# Mutating a helical minibinder against an HD domain-containing protein

The target is an HD domain-containing protein, or possibly one domain of it.

Target sequence: MAEQIAGIEIPDSAPAREATDLIRDTTPPLIFHHSRRVYLFGSLQAAALGIRPDPELLYIAALFHDTGLVPPYRGDDQRFEMDGADQAHAFLLAHGIPEADADTVWTAVALHTTPEVPYRMAPEIAATTAGVETDVLGLRLGNLTRAQIDAVTAAHPRPDFKKQILRAFTEGFEHRPATTFGTVNADVLEHFAPGFRRTDFVEVIENSAWPE

The site lies mainly on two helical stretches. One presents Ala14, Arg17, Glu18, Asp21, Leu22 and Asp25, and the other Asp86, Gln87, His89, Ala90, Phe91, Leu93, Ala94 and His95. Loops contribute Asp12, Pro72, Tyr73, Asp77, Gln78 and Gly96.

The binder has 94 residues and meets this surface with its second and third helices.

Starting sequence: MSEELKEFLRRLRARVNEFFDRNPRIKRRLGRHQERIVRDIDVIIRLIDLIEEISSSRRSGRKSRAQRIKYSTFMFFLIYRLARLRKALRELFR

The predicted pose of the binder on its target:
């Protein structure tokens, strides 16, 4: 029987099993358990939102969404969200998934820290962000029952999660501070990266090469 | 070179399937190992094809950032899968 948590089936297709093994093998327990909670909360929120994401695509998006924070996936030059998106995309192509579906997953991962916009897009994109916002920000917890929340967190615990995830963010992109411009990630570096100076969007406009 | 490697892998795939077909007691106990080995071989072959597609692009003379990221990602997955295949084959014959 397939694994089930809070009434949500964990996908057990070949790509899903391979993604589970890969992420468990190559990322810290913090990232693996967080990613599993994102799938579970995203699935539960999708039901509350009346959308029907493909479970396999949502699962792959969830498992890869924070891989850009850690080696070997963490890059040097682009937003960490794009590192994870690129990895998920390549993973799906390697498993023979159509490029259109891989593109949808790319977008779900790339936008997972962007407010509002994902909810106007494909179900997989919206549900990925819904899961992330529930697990990281506590948003829309009122849509879930206590039993659902308890089942998810019993299966995938959150030991010291607030501190651990902020540390993972900091370590994930403090070496590429320019990539945080215009994103919530700049807030993380402002709090936790000594010497970080936020690029101010107003100052960028005022100091542009345009005479007016 | 890559065609030679892919042909080797296809032969290995056939030999693995033949081994299990000839050993039904082993297949009943270890059919999951057979499935894992065959899938790893299939994914490795697909990864080689994907890597070759990037390597054969000559239009610009330089790969884009996106192409370089894809190349390194496929190489990482290839190495990961080769390690898994090696482990699975060793477990079969330990």
């Amino acid at each position: 029987m397939a694994e089930q948590i809070a009434g949500i089936e964990i996908p057990d297709s070949a790509p899903a099993r391979e993604a589970t093994d890969l992420i468990r093998d190559t990322t810290p327990p913090l990232i693996f358990h967080h990613s599993r909670r994102v799938y579970l909360f995203g699935s539960l929120q999708a039901a509350a939102l009346g959308i029907r994401p493909d479970p396999e695509l949502l699962y792959i998006a969830a498992l890869f969404h924070d891989t850009g924070l850690v080696p070997p996936y963490r890059g040097d030059d682009q937003r960490f969200e794009m590192d994870g998106a690129d990895q998920a995309h390549a993973f799906l192509l390697a498993h023979g998934i159509p490029e259109a579906d891989a593109d949808t997953v790319w977008t779900a991962v790339a936008l997972h820290t962007t407010p509002e916009v994902p909810y106007r897009m494909a179900p997989e994109i919206a549900a990925t962000t819904a899961g992330v916002e529930t697990d990281v920000l506590g948003l829309r917890l009122g849509n879930l029952t206590r039993a659902q929340i308890d089942a998810v967190t019993a299966a995938h615990p959150r030991p010291d999660f607030k501190k651990q995830i902020l540390r993972a963010f900091t370590e994930g992109f403090e070496h590429r501070p320019a990539t945080t411009f215009g994103t919530v990630n700049a807030d993380v570096l402002e709090h936790f990266a000594p010497g970080f100076r936020r690029t101010d969007f107003v100052e960028v406009i005022e100091n542009s090469a345009w005479p007016e | 070179m890559s065609e030679e490697l892919k042909e080797f892998l296809r032969r290995l795939r056939a030999r693995v399937n033949e081994f299990f077909d000839r050993n039904p007691r082993i297949k009943r106990r270890l059919g999951r190992h057979q499935e894992r080995i065959v899938r790893d071989i299939d994914v490795i072959i697909r990864l080689i094809d994907l890597i070759e597609e990037i390597s054969s692009s000559r239009r610009s003379g330089r790969k884009s950032r996106a192409q370089r990221i894809k190349y390194s990602t496929f190489m990482f997955f290839l190495i990961y899968r080769l390690a898994r295949l090696r482990k699975a084959l060793r477990e079969l014959f330990r």

All structures and changes in binding here are computed, not measured. Each design adds one mutation to the reference, the best design up to that point, and is compared with it.

## 1. F77V

Binder Phe77, on helix 3, rests against target Leu22, Ala90 and Phe91. The predicted direction of binding with F77V is downward. No reliable bound arrangement emerges, so new contacts cannot be described. Valine is probably too short to span this hydrophobic patch. Phe77 stays.

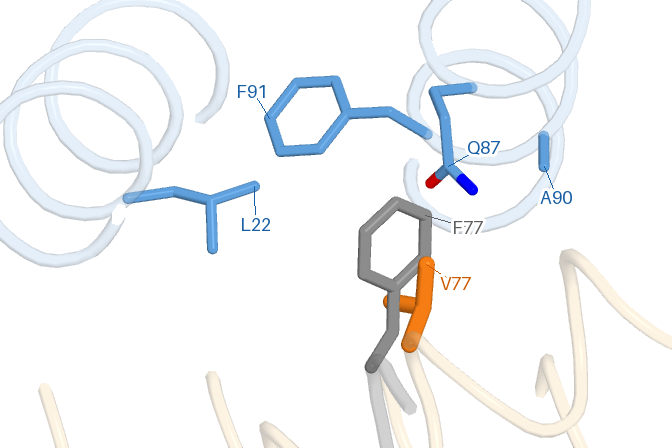
F77V beside target Leu22, Gln87, Ala90 and Phe91, with the old side chain gray, the new one orange and target residues blue. In every panel, a dashed line is a polar contact in that particular model; the text counts only contacts that most of the models share.

## 2. R65H

Binder Arg65, on helix 3, lies against target Asp77. With R65H, the binder is predicted to grip the target about the same. Histidine only grazes target Gln78, suggesting that the original loop contact contributes little. The reference is unchanged.

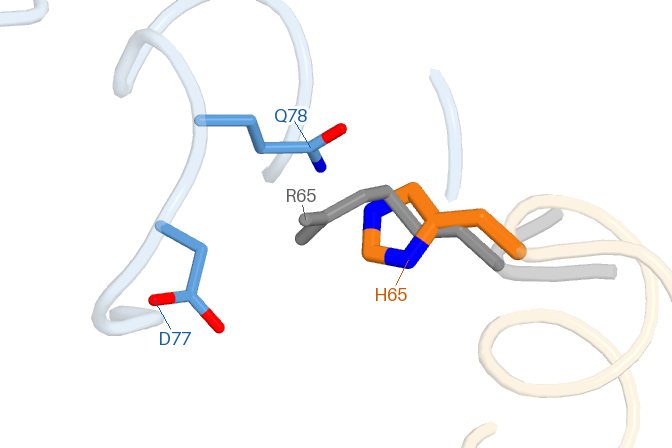
R65H with target Asp77 and Gln78.

## 3. Y80R

Binder Tyr80, on helix 3, contacts target Leu22 and hydrogen-bonds to Asp25. Y80R has essentially no effect on predicted binding. Arginine still touches Leu22 and forms a salt bridge with Asp25, while binder Arg81 stops packing against target Glu18. Both side chains apparently offer a useful nonpolar stem and polar tip. Tyr80 is retained.

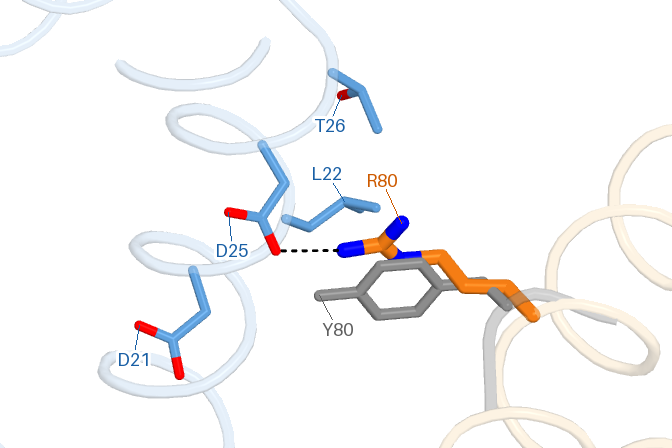
Y80R near target Asp21, Leu22, Asp25 and Thr26.

## 4. L50D

Binder Leu50, on helix 2, sits against target Leu93. For L50D, the predicted outcome is a loss of affinity. The complex cannot be modelled with confidence. A carboxylate is likely a poor partner for leucine, since it gives up water without gaining a polar bond. Leu50 stays.

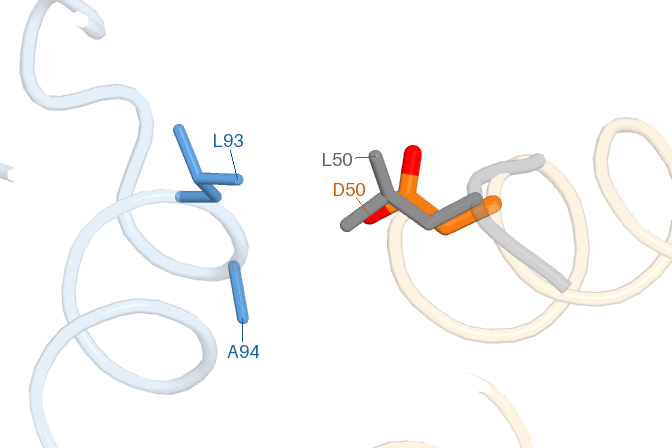
L50D facing target Leu93 and Ala94.

## 5. I69V

Binder Ile69, on helix 3, touches target Asp86. I69V seems to leave predicted affinity intact. Valine keeps the contact, so isoleucine's extra carbon appears dispensable. The reference keeps Ile69.

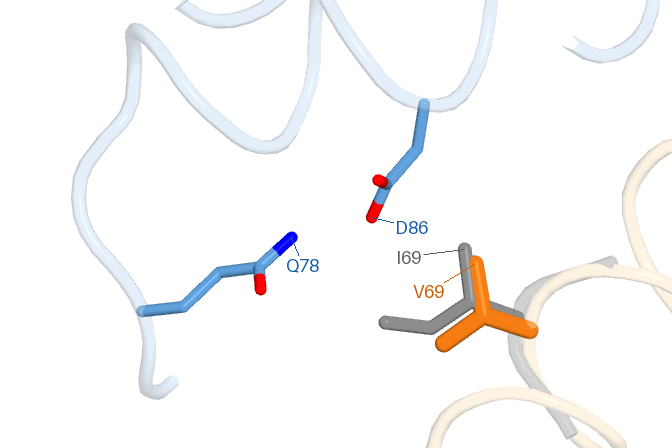
I69V with target Gln78 and Asp86.

## 6. R39S

Binder Arg39, on helix 2, leans on target Ala14. Once R39S is in place, the binder is predicted to bind far more tightly. Serine hydrogen-bonds to target Glu18, and binder Val43 gains contact with target His95. Removing a long side chain may let helix 2 settle more closely while the hydroxyl engages the carboxylate. This design becomes the reference.

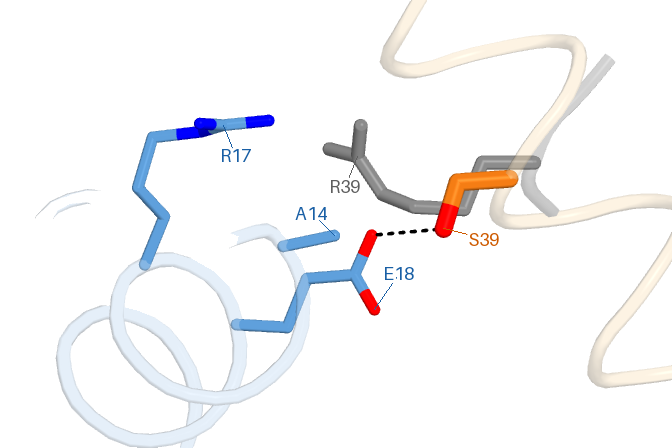
R39S beside target Ala14, Arg17 and Glu18.

## 7. R81Y

Binder Arg81, on helix 3, packs against target Glu18, forms a salt bridge with it and hydrogen-bonds to His95. With R81Y, predicted binding moves in neither direction. Tyrosine packs against Glu18 and hydrogen-bonds to both partners, while binder Arg32 stops packing against target Arg17. Reach and hydrogen bonding may matter more here than charge. Arg81 remains.

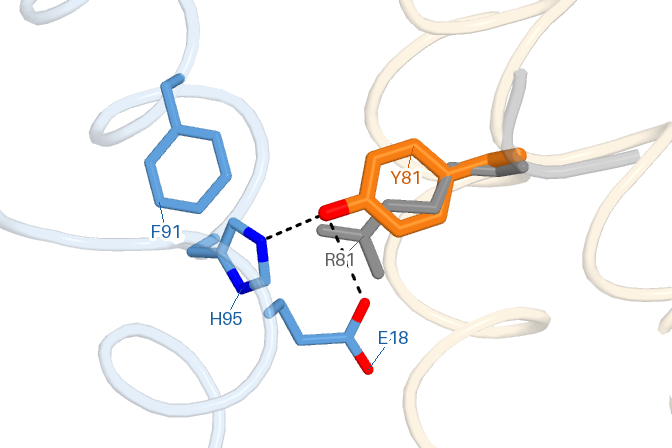
R81Y among target Glu18, Phe91 and His95.

## 8. R84H

In the reference, binder Arg84 on helix 3 forms a salt bridge with target Asp21. With R84H, the modelled binder grips the target better. Histidine only brushes Asp21, so the contacts do not explain the gain. An exposed salt bridge may be worth little once the cost of ordering arginine is paid. R84H is carried forward alongside R39S.

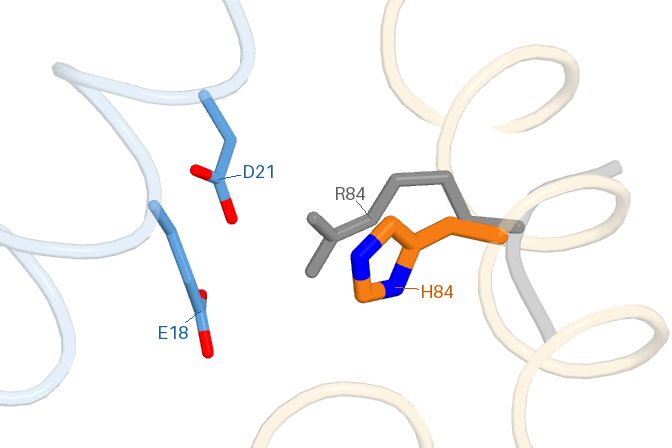
R84H near target Glu18 and Asp21.

## 9. D40L

Binder Asp40, on helix 2, sits close to the like charge of target Glu18. D40L weakens predicted binding. Leucine hardly reaches Glu18. Binder Phe76 gains contact with target Leu22, but binder Glu35 loses a salt bridge to target Arg17. Any relief from repulsion seems outweighed, perhaps because leucine suits these charged surroundings poorly. Asp40 stays.

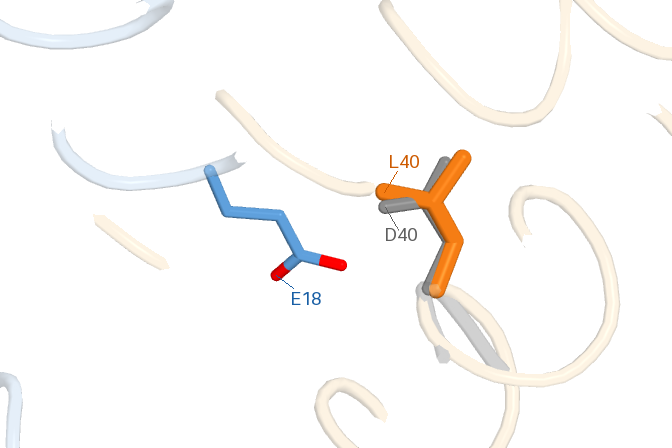
D40L with target Glu18.

## 10. T73I

Binder Thr73, on helix 3, hydrogen-bonds to target Gln87 and packs against Gln87 and Ala90. The predicted outcome for T73I is a gain of affinity. Isoleucine gives up the hydrogen bond but covers Asp86 as well as Gln87 and Ala90, while binder Phe77 loses contact with target Leu22. A slightly larger branched side chain probably fits this shallow surface better. T73I joins the reference.

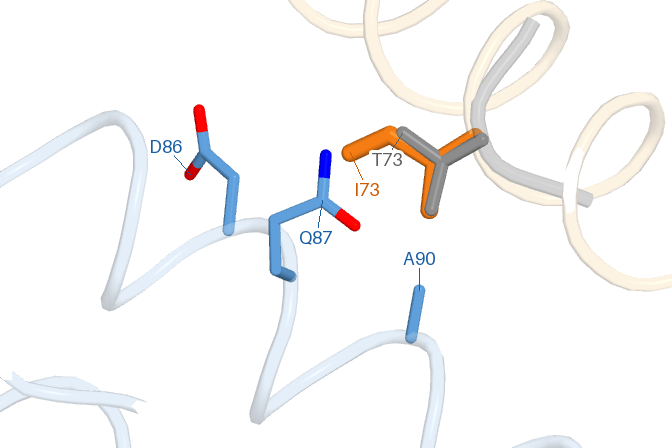
T73I against target Asp86, Gln87 and Ala90.

## 11. L5F

Binder Leu5, on helix 1, has no lasting contact with the target. L5F appears to leave computed affinity where it was. Phenylalanine makes no stable contact either, as expected for a position outside the interface. The mutation is not kept.

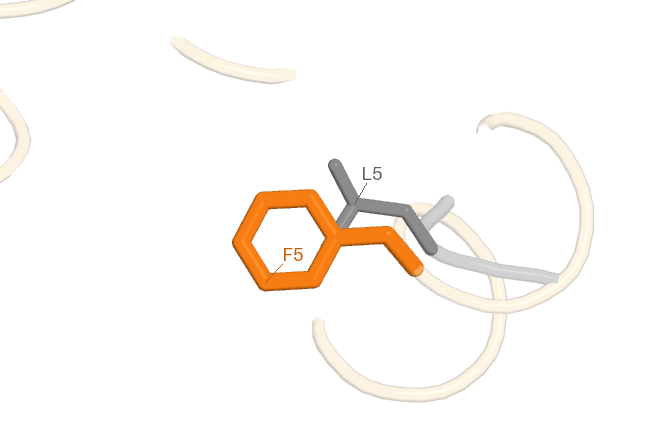
L5F, with no target residue close enough to draw.

## 12. R46G

Binder Arg46, on helix 2, hydrogen-bonds to the backbone of target Ala94 and lies across Ala94, His95 and Gly96. With R46G in place, the binder is expected to bind far more loosely. Glycine keeps none of these contacts. Arginine likely anchors the end of the target helix, and glycine may also destabilize the binder's own helix. Arg46 is retained.

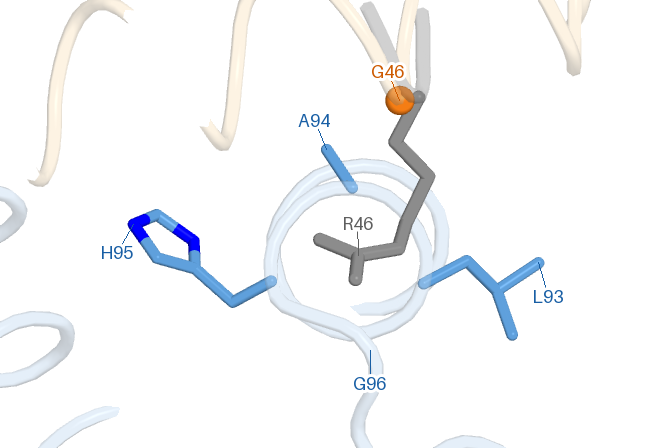
R46G beside target Leu93, Ala94, His95 and Gly96.

## 13. M1G

Binder Met1, in the loop at the start of the chain, makes no persistent target contact. M1G shifts predicted binding neither up nor down. Glycine is likewise unengaged, so this terminus probably plays little part. The reference stands.

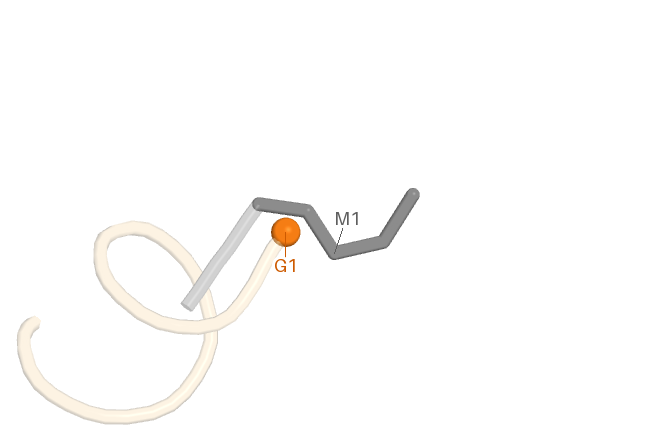
M1G, with no target residue within drawing range.

## 14. I73Y

Binder Ile73, on helix 3, covers target Asp86, Gln87 and Ala90. With I73Y, the binder is predicted to grip the target far worse. Tyrosine touches Asp86 and Gln87 but loses Ala90, although binder Phe77 regains target Leu22. Threonine and isoleucine both reach Ala90, which suggests that the position suits a compact branched residue and that the ring is too bulky. Ile73 stays.

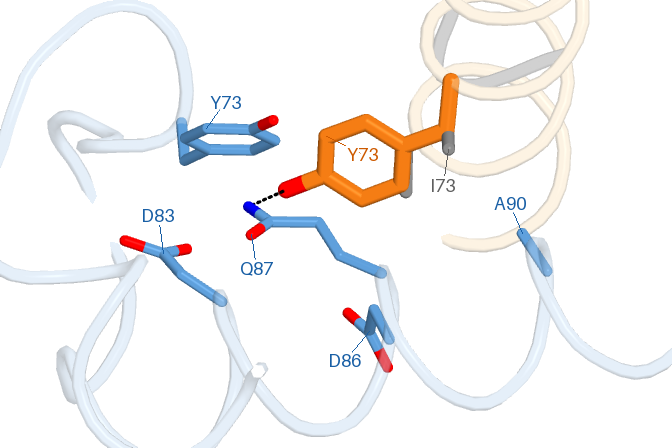
Binder mutation I73Y among target Tyr73, Asp83, Asp86, Gln87 and Ala90.

## 15. R32Q

Binder Arg32, on helix 2, forms a salt bridge with target Asp12 and packs against Arg17 despite their like charges. R32Q weakens binding in the model. Glutamine loses the bridge and only skims Arg17, and binder Arg81 loses its hydrogen bond to target His95. Arginine's interactions apparently outweigh the repulsion. Arg32 remains.

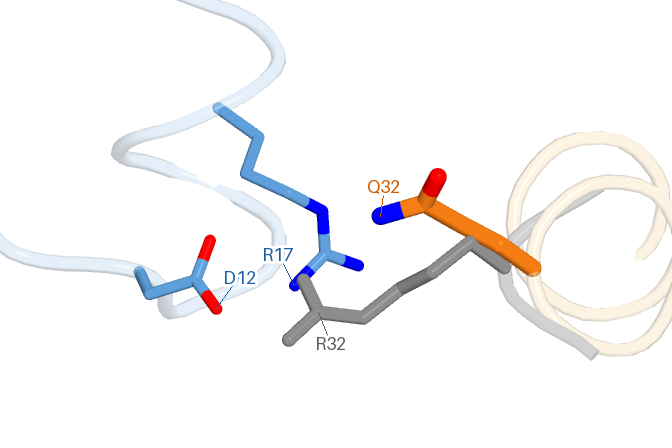
R32Q with target Asp12 and Arg17.

## 16. V43I

Binder Val43, on helix 2, nestles against target Ala94 and His95. For V43I, the prediction is a large loss of affinity. Isoleucine keeps only His95. Binder Arg32 stops packing against target Arg17, and binder Arg81 loses its hydrogen bond to His95. One added carbon may be enough to disturb a tight fit. Val43 is kept.

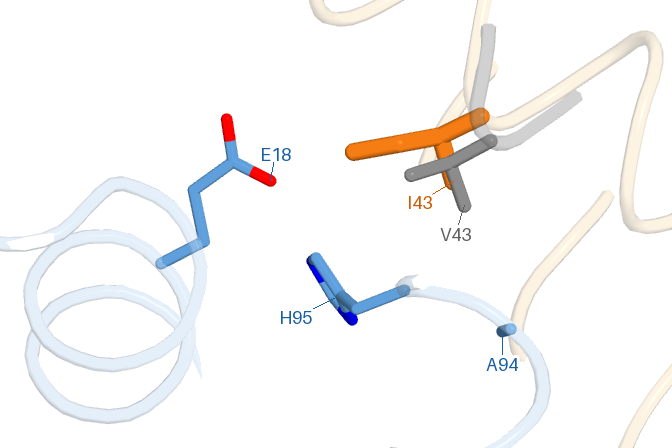
V43I near target Glu18, Ala94 and His95.

## 17. F74Q

Binder Phe74, on helix 3, lies over target Ala90. F74Q seems to diminish predicted affinity greatly. Glutamine still touches Ala90, so the contact pattern alone does not account for the drop. A polar amide probably cannot replace the ring's broad hydrophobic cover. Phe74 stays.

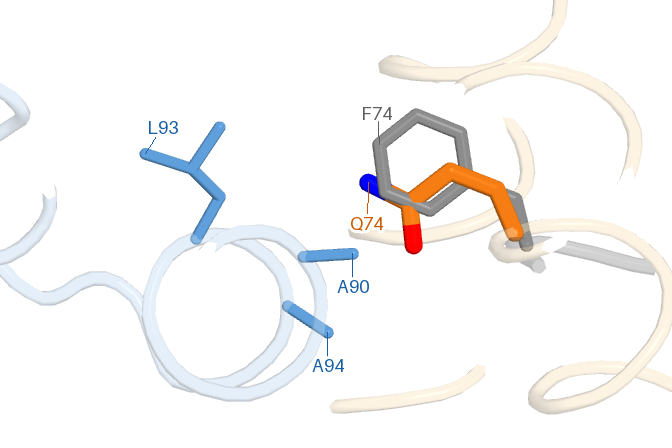
F74Q facing target Ala90, Leu93 and Ala94.

## 18. V43L

Binder Val43, still against target Ala94 and His95, now becomes leucine. Once V43L is introduced, the binder is predicted to bind far more loosely. Leucine keeps both contacts, but the surroundings shift. Binder Leu50 moves from target Leu93 to Ala94, and binder Phe76 and Phe77 gain target Leu22. Binder Arg32 and Arg46 stop packing against target Arg17 and Gly96, respectively. Both larger residues tried here fare much worse, pointing to a size limit. Val43 remains.

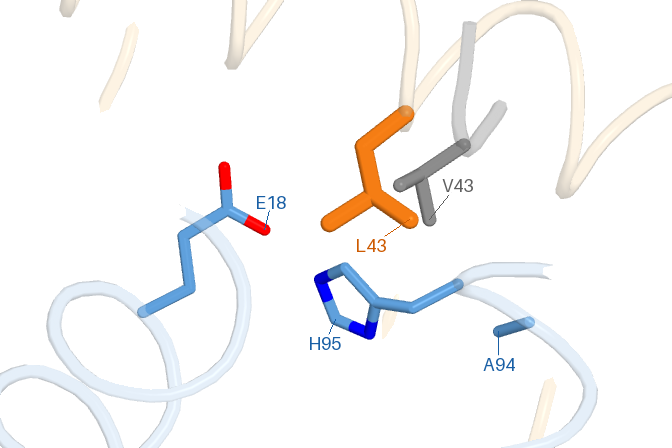
V43L near target Glu18, Ala94 and His95.

## The final design

The best design overall is design 10, which carries R39S, R84H and T73I. It is predicted to bind far better than the starting sequence, and its interface is modelled with confidence.

Final sequence: MSEELKEFLRRLRARVNEFFDRNPRIKRRLGRHQERIVSDIDVIIRLIDLIEEISSSRRSGRKSRAQRIKYSIFMFFLIYRLAHLRKALRELFR

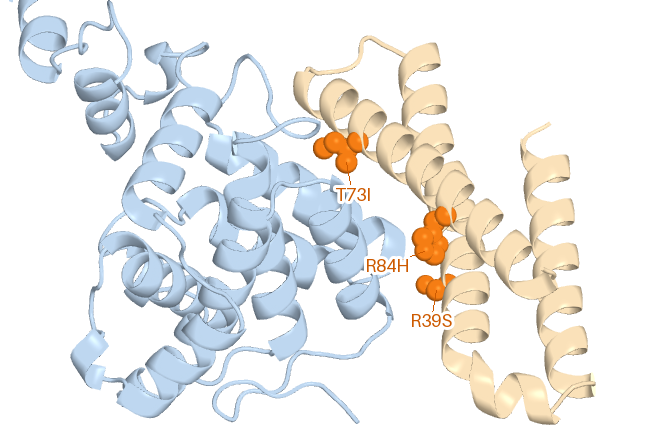
The whole final complex, with the target pale blue, the binder pale orange and side chains that differ from the start as orange spheres.

## What this target wants from a binder

The predictions favor close hydrophobic packing along the target helix from Asp86 to His95. On the binder, that means compact, branched Ile73, aromatic Phe74 and Phe77 over target Ala90, Leu50 against target Leu93, and small Val43 against target Ala94 and His95. Binder Arg46 completes this patch by hydrogen-bonding to the target backbone.

On the charged side, they favor a small hydrogen-bonding serine at binder position 39 for target Glu18, and Arg32 for target Asp12. Binder Arg36 also forms salt bridges with target Glu18 and Asp21 in the final model, but is untested. Positions 80 and 81 accept either arginine or tyrosine, both long with polar tips, while histidine is preferred to arginine at 84. The substitutions tried at 1, 5, 65 and 69 make little difference.

The models argue against extra bulk at 43, a large ring at 73, charge at 50, a polar residue at 74, and shortening 46 or 77. They also caution against removing a charge just because a like charge is nearby, since replacing either Asp40 or Arg32 lowers predicted affinity.